# Minibinder swaps against a Limnohabitans HTH crp-type protein

The target is an HTH crp-type domain-containing protein from unclassified Limnohabitans.

Target sequence: MFSIEHSNLTETVRLTMTGTYTSPPCPPDNTHPLSARDLASFGQPTVGVFSVTLSQNSLFTQLTDIEQTLLQALCEPVALKAGQMLNPQASDTAAQVYFLTGATVALMVQGGPRSSLAVGLLGSDSAAGLEYALNASTPQLQFRVQTTGHAWGVKASVFRALMLQNPHMLGIVSHHLWQLVEHVAAVAACMQTLDIRARLAAWLVLSAEKAQTTTLHLTHEHLAHMLGVRRVSITLAAGELRDMGLLRYTRGQLHILDLSGLKKAHQPH

Starting binder: MTPREQIFALLDKYPDDPLKRLLLASLLIVDDPDSGLSKARIQRVLDAMERLTEQYPFDPPERDILAKVRAAVDAR

Predicted starting complex, target first:
């Protein structure tokens, strides 16, 4: 297996072949309201400490042991890089389903030829590309990696063939897809009811939860793309959140200082 | 009878056995030359299925078809 190196200086450990990360001890200084132990279990800023397994994906772990054994044998580990598009329009036979195990993936909607925004964020509780396994893909819905990390890929036609002969697996996927509809609906409601500061707060909370870390490698340019606004709007909104003591920046990193406070900040006035 | 035809016949025999249907579906996938799976990945699936037979007994026709699929894959 592998892991992706991140720029954060003090928590970086490289693990290139194998390894076990059983319990990430927090630094002794627990000044953050959310326990550092809770946060250190997230893998986003960590370099090379882990062998990332498919059992870290909670959609996969809903399968029976036999289903997991057979599906895992069909999957290959992959590294996904921030900014990467999954299943670009290259070939209909090349489409993959990605069970996310460290990477996070934004669900993008095209509003026009040069306009897109995120309507959801997928983490290790999900798989990207399921629409290809259902023969239901559409160019209006695309997946872009937000957080560099690991996943496990399987050819969509292969996953479809397995799923169609297995009502239990199909049921798990179907239930998950309904949960995804609820997730997208919640994000859409946020976009319609909140100002940009509240929308940014909501996206940062979601990003921290999906990436399981409060240290995020997200630029203002990326956040502007995700929220469908100009970069200056993000810079102003992030400044307001910083002035409220909810986040800070260090060398291209965004640190959430008060996750509970940030959750309150995305509520409408 | 081709391995594919034999697998479909066994699927018809076990409409209410999810375990056997799952195993037979996996054999269908790895037997299909158009699946796009590498030989190494197919071997991993076949190895996993053989380990599972230690936990879940195959009947003689099911063991026979597993062996035929492995032989066909090895000949590719």
């Amino acid at each position: 297996m592998f892991s992706i190196e991140h720029s954060n200086l003090t928590e970086t450990v490289r693990l290139t072949m194998t390894g076990t990360y059983t319990s990430p001890p927090c630094p002794p200084d627990n000044t953050h309201p959310l326990s550092a132990r809770d946060l250190a279990s997230f893998g986003q800023p960590t370099v090379g400490v882990f062998s990332v397994t498919l059992s870290q994906n909670s959609l996969f772990t809903q399968l029976t042991d036999i289903e997991q054994t057979l599906l895992q044998a069909l999957c290959e580990p992959v590294a996904l890089k921030a900014g990467q598009m999954l299943n670009p329009q290259a070939s209909d036979t090349a489409a993959q389903v990605y069970f996310l195990t460290g990477a996070t993936v934004a669900l993008m909607v095209q509003g026009g030829p040069r306009s897109s925004l995120a309507v959801g964020l997928l983490g290790s509780d999900s798989a990207a590309g399921l629409e290809y396994a259902l023969n239901a893909s559409t160019p209006q819905l695309q997946f872009r990696v937000q957080t560099t990390g690991h996943a496990w890929g399987v050819k969509a036609s292969v996953f479809r063939a397995l799923m169609l002969q297995n009502p239990h697996m199909l049921g798990i996927v179907s239930h998950h897809l309904w949960q995804l509809v609820e997730h997208v609906a919640a994000v859409a409601a946020c976009m319609q009811t909140l100002d940009i500061r509240a929308r940014l707060a909501a996206w940062l909370v979601l990003s921290a939860e999906k990436a399981q870390t409060t240290t995020l490698h997200l630029t203002h340019e990326h956040l502007a793309h995700m929220l469908g606004v100009r970069r200056v709007s993000i810079t102003l909104a992030a400044g307001e959140l910083r002035d409220m003591g909810l986040l800070r920046y260090t060398r291209g990193q965004l640190h959430i200082l008060d996750l509970s406070g940030l959750k309150k900040a995305h509520q409408p006035h | 009878m081709t391995p594919r035809e034999q697998i479909f016949a066994l699927l018809d025999k076990y409409p209410d056995d999810p375990l056997k249907r799952l195993l037979l579906a996996s054999l269908l996938i790895v037997d299909d030359p158009d699946s796009g799976l590498s030989k190494a990945r197919i071997q991993r699936v076949l190895d996993a299925m053989e380990r599972l037979t230690e936990q879940y007994p195959f009947d003689p026709p099911e063991r026979d078809i597993l062996a035929k699929v492995r032989a066909a894959v090895d000949a590719r």

All structures and changes in binding described here are computed, not measured.

## Step 1: L19D

Problem: What happens when aspartate replaces Leu19 in the binder's second helix?

Solution: The design is predicted to bind far better and becomes the parent, the basis for further swaps. Both side chains rest against target Ile66, while binder Arg41 gains a hydrogen bond to the backbone of target Cys75. A polar residue may suit this spot better than leucine, though the contacts hardly explain so large a gain.

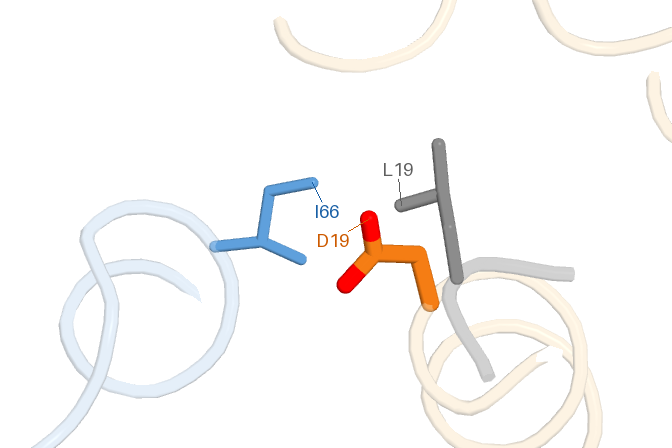
L19D beside target Ile66, with the old side chain gray, the new one orange and the target's residues blue. In every panel, a dashed line is a polar contact in that particular model; some don't hold up in repeat predictions, and the text doesn't count them.

## Step 2: S26I/Y56L

Problem: How does the parent fare with isoleucine at 26 in helix 2 and leucine at loop position 56?

Solution: The predicted effect is negative, so the parent stays. Ile26 presses against target Leu70, Leu74 and Leu162, where serine made little contact, and Leu56 keeps tyrosine's contact with target Ile66. Binder Leu22 loses target Leu162. Added bulk may disturb the fit, but neither swap can be blamed alone.

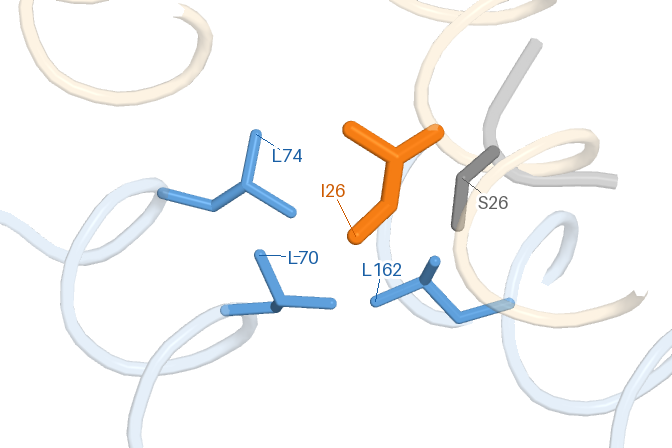
S26I with target Leu70, Leu74 and Leu162.

## Step 3: T2S/M49A

Problem: What follows from shortening both Thr2, near the binder's N-terminus, and Met49 in helix 3?

Solution: The pair is predicted to be advantageous and is carried forward. Position 2 has no lasting target contact either way, and Ala49 only grazes target Leu70, which methionine leaned on. Binder Leu22 now reaches target Met169, and binder Tyr56 hydrogen-bonds to target Asp65. Removing methionine may let the helices settle differently, although its share is not isolated.

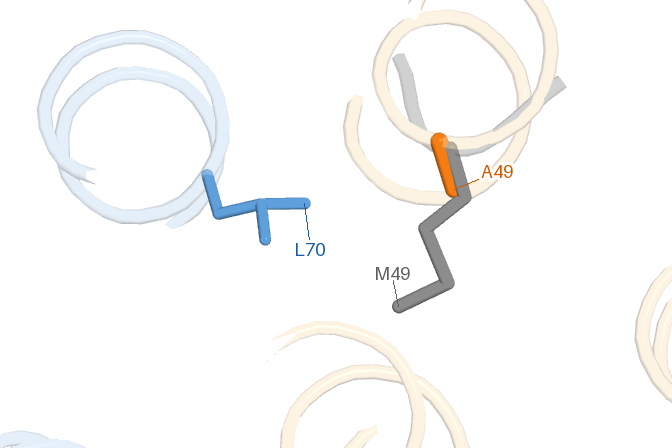
M49A with target Leu70.

## Step 4: L22A

Problem: What does trimming Leu22 in helix 2 to alanine do?

Solution: This variant is predicted to bind better and becomes the parent. Leucine touched target Glu67, Leu70, Leu162 and Met169, of which alanine keeps only Glu67. Binder Leu11 and Pro18 now meet target Gln165 and His168 respectively, and binder Asp19 hydrogen-bonds to target Thr64. In exchange, binder Arg21 gives up contacts with Gln165, and Tyr56 its bond to target Asp65. A small residue plausibly allows a better overall seating.

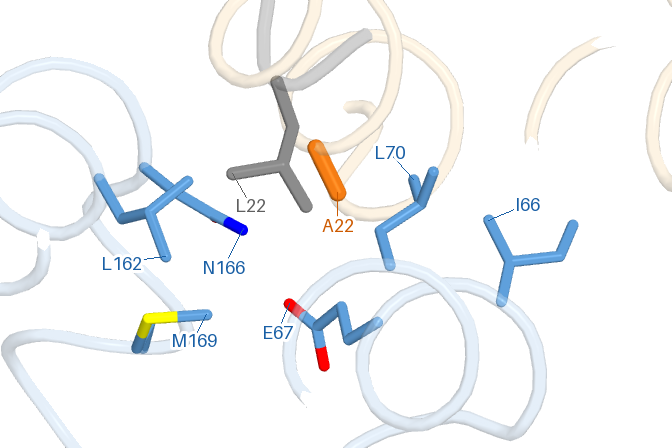
L22A with target Ile66, Glu67, Leu70, Leu162, Asn166 and Met169.

## Step 5: L23V

Problem: Does valine in place of the neighboring binder Leu23 matter?

Solution: The swap is predicted to be tolerated, without gain, and the parent stays. Valine sits more firmly against target Leu70 than leucine does, but that hydrophobic contact brings no evident benefit.

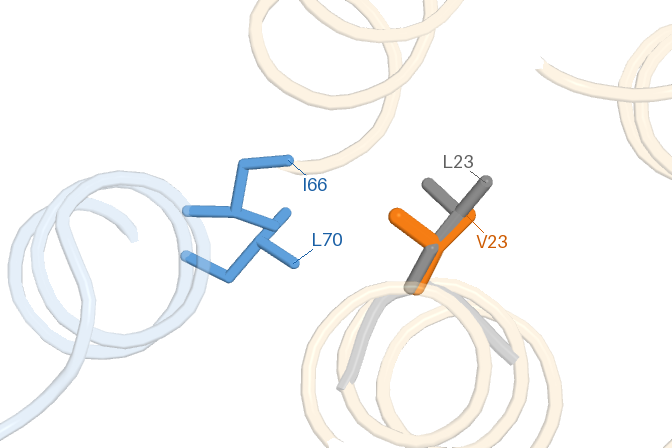
L23V with target Ile66 and Leu70.

## Step 6: D19N

Problem: What if binder Asp19 becomes uncharged asparagine?

Solution: Predicted binding is about the same, and aspartate is retained. Both residues hydrogen-bond to target Thr64 and touch Ile66, suggesting that polarity matters here more than negative charge.

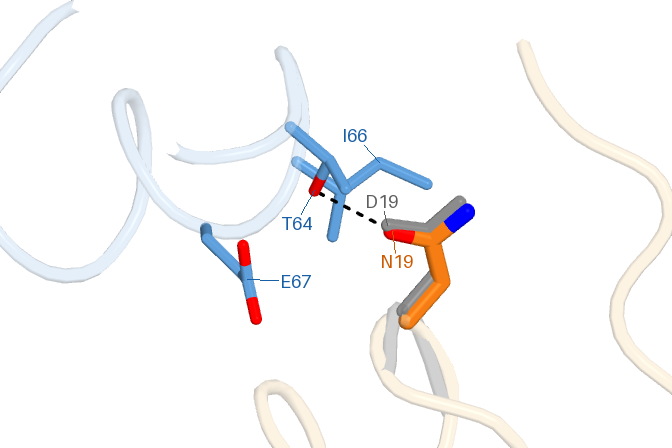
D19N with target Thr64, Ile66 and Glu67.

## Step 7: F8Y

Problem: What does adding a hydroxyl to Phe8 in the binder's first helix do?

Solution: The predicted effect is neutral, leaving the parent in place. Either ring merely brushes target Gln165, and the hydroxyl finds no partner on the target.

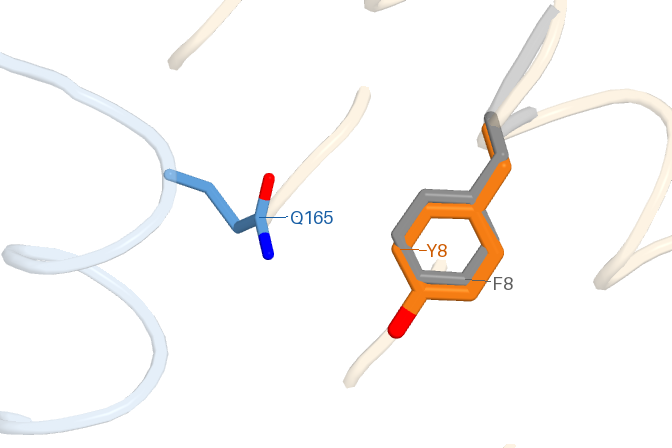
F8Y with target Gln165.

## Step 8: A49S

Problem: How does serine compare with alanine at 49 in helix 3?

Solution: The two are about level by the score, so alanine stays. Both are short and scarcely reach target Leu70, which may be why the added polarity matters little.

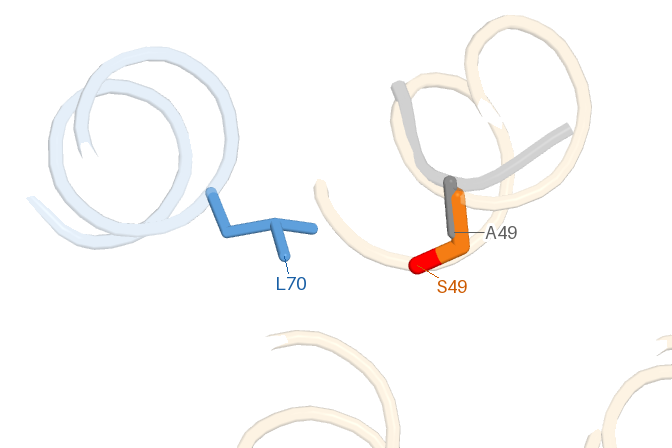
A49S with target Leu70.

## Step 9: F8K

Problem: What if binder Phe8 becomes a positively charged lysine?

Solution: Predicted binding hardly changes, and the swap is not kept. The faint contact with target Gln165 disappears, as does binder Arg41's bond to the target Cys75 backbone. Position 8 appears peripheral.

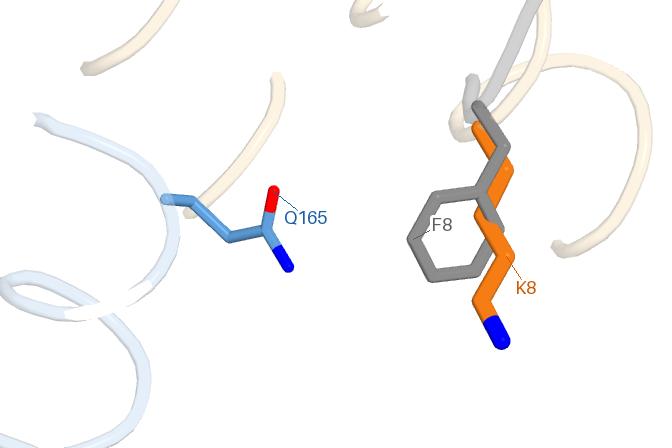
F8K with target Gln165.

## Step 10: A25L/R41Y

Problem: What comes of leucine at 25 in helix 2 together with tyrosine at 41 in helix 3?

Solution: The pair is predicted to be tolerated but does not displace the parent. Leu25 adds target Asn166 to alanine's contacts with Leu162 and Gln165. Tyr41 still lies against target Leu74 and Glu76, but trades arginine's Glu76 salt bridge and backbone bonds to Ala73 and Cys75 for a backbone bond to Leu74. Binder Leu11, Arg21 and Leu37 also lose contacts, so gains and losses may cancel.

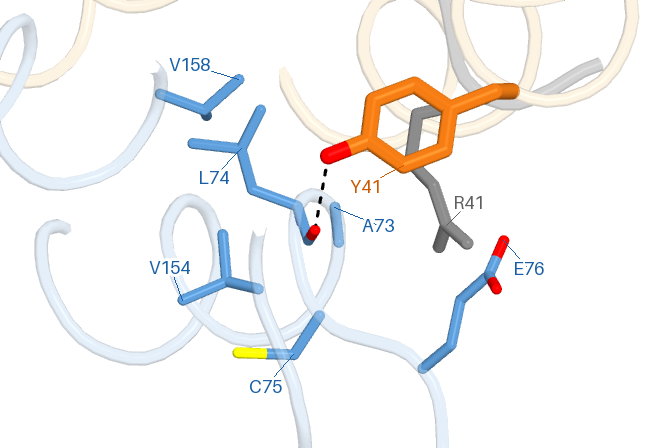
R41Y with target Ala73, Leu74, Cys75, Glu76, Val154 and Val158.

## Step 11: A25L/A49I

Problem: And if binder Leu25 is paired with isoleucine at 49 instead?

Solution: The predicted effect is again neutral, and the parent stands. Leu25 reaches target Asn166, while Ile49 only skims target Leu70. Binder Leu23 gains target Ile66 and Leu70, but binder Leu11, Arg21 and Arg41 lose contacts. The extra bulk seems simply to redistribute the packing.

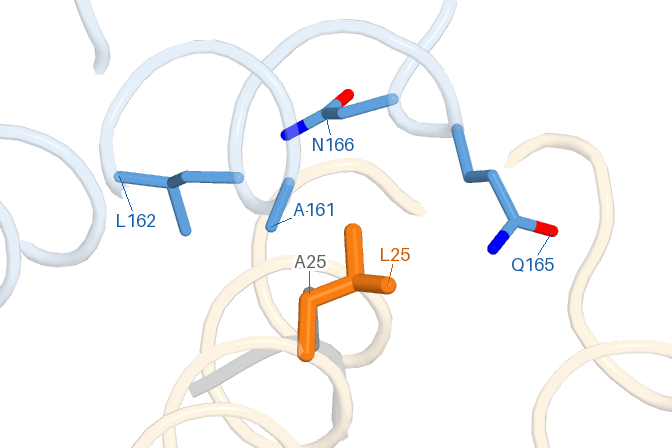
A25L with target Ala161, Leu162, Gln165 and Asn166, the old binder overlaid on the new pose.

## Step 12: P18N/A22K

Problem: What results from asparagine at 18 and lysine at 22, both in helix 2?

Solution: The design is predicted to bind worse and is set aside. Lys22 forms a salt bridge with target Glu67 and touches Asn166, but Asn18 loses proline's contact with target His168. Binder Asp19 loses its bond to target Thr64, and binder Arg21's contacts rearrange. A long residue at 22 may undo the seating that alanine allows, though losing proline could equally be responsible.

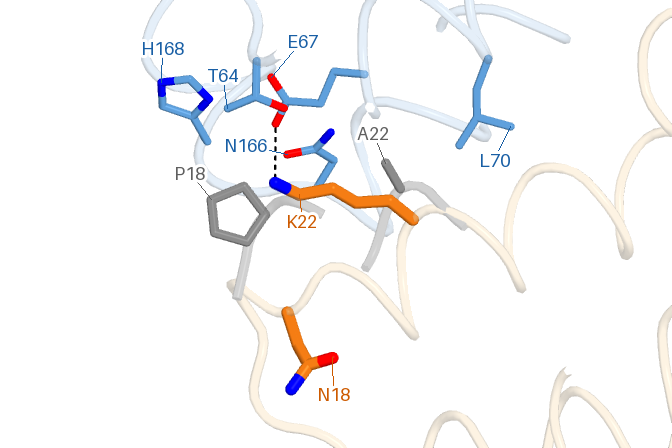
P18N/A22K with target Thr64, Glu67, Leu70, Asn166 and His168.

## Step 13: A22S

Problem: How does serine fare at binder position 22?

Solution: It is predicted to bind about as well as alanine, which stays. Serine keeps the contact with target Glu67, and binder Leu23 settles against target Leu70. This fits a preference for small size at 22.

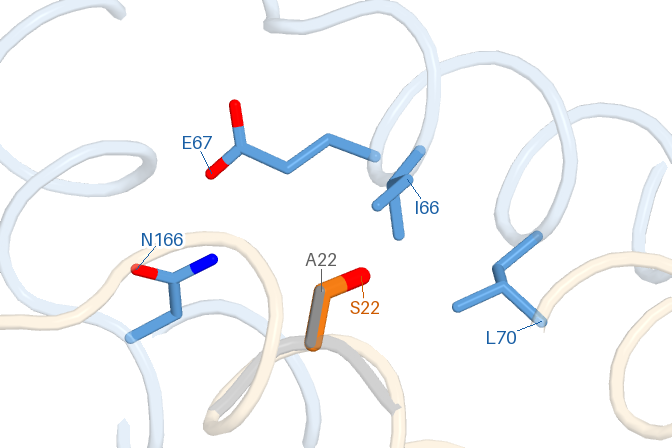
A22S with target Ile66, Glu67, Leu70 and Asn166.

## Step 14: A22S/L23V

Problem: What happens when these adjacent helix 2 swaps are combined?

Solution: Together they are predicted to be neutral, as each is alone, and neither is kept. Ser22 touches target Glu67 and Val23 meets target Leu70, just as in the single variants.

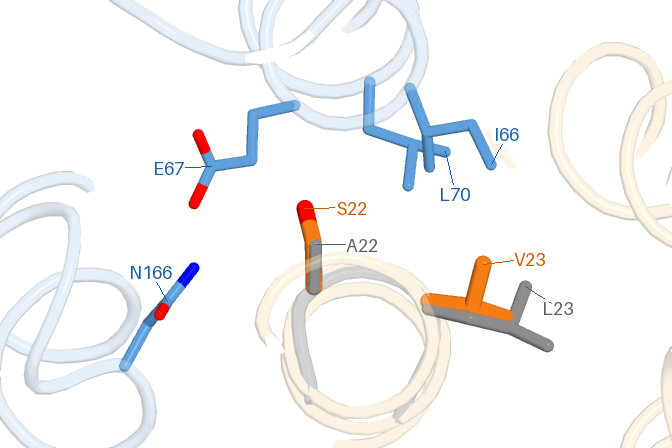
A22S/L23V with target Ile66, Glu67, Leu70 and Asn166, the old binder overlaid on the new pose.

## Step 15: G36Q

Problem: What does glutamine do in place of Gly36, in the loop between binder helices 2 and 3?

Solution: By the score it roughly ties with the parent, which remains. Like glycine, it makes only glancing contact with target Lys155, and binder Leu37 loses touch with target Leu74.

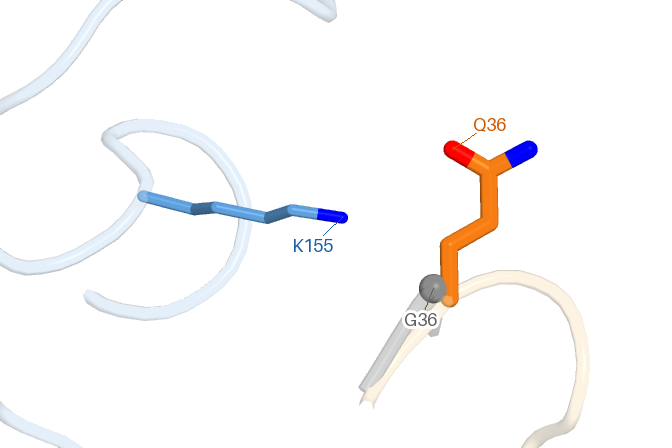
G36Q with target Lys155.

## Step 16: G36E

Problem: What about negatively charged glutamate at the same loop position?

Solution: It is predicted to be tolerated, with no advantage, so glycine stays. Glu36 forms a salt bridge with target Lys155, but binder Leu37 loses target Leu74 and binder Arg41 its bond to target Cys75. Those losses may offset the charge pairing.

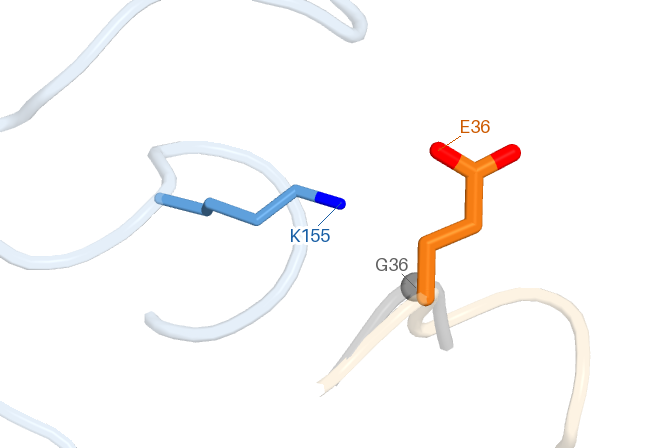
G36E with target Lys155.

## The overall best design

The best design carries T2S/L19D/L22A/M49A and is predicted to bind far better than the start.

Final binder: MSPREQIFALLDKYPDDPDKRALLASLLIVDDPDSGLSKARIQRVLDAAERLTEQYPFDPPERDILAKVRAAVDAR

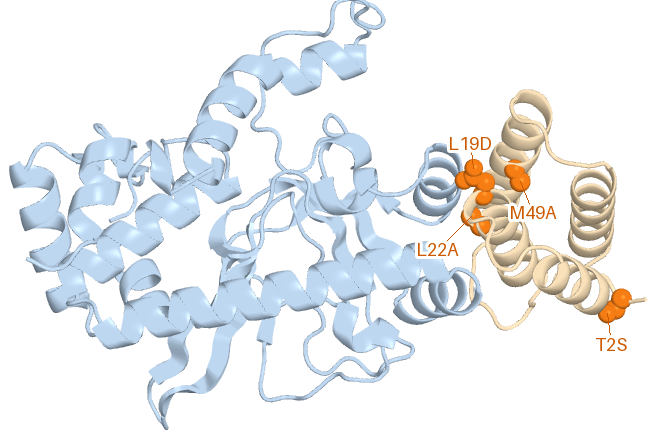
The final complex, with the target pale blue, the binder pale orange and side chains that differ from the start as orange spheres.

## What this target wants

The predictions favor a binder that covers the target's hydrophobic helical surface. Binder Ala25 and Ile29 meet the patch around target Leu162, binder Leu37 and Val45 meet target Leu74, and binder Leu52, Tyr56 and Phe58 gather around target Ile66. Binder Arg21, Ser35, Arg41 and Arg44 add hydrogen bonds.

The clearest predicted preferences on the binder are for a polar residue at 19 (aspartate or asparagine) and a small one at 22 (alanine or serine). Alanine and serine serve equally at 49, and positions 8, 23 and 36 accept the swaps tried.

The predictions argue against leucine at 19 or 22, and against the pairs S26I/Y56L and P18N/A22K. Extra hydrophobic contact or a new salt bridge does not by itself improve predicted binding, so each is best weighed against the contacts lost elsewhere.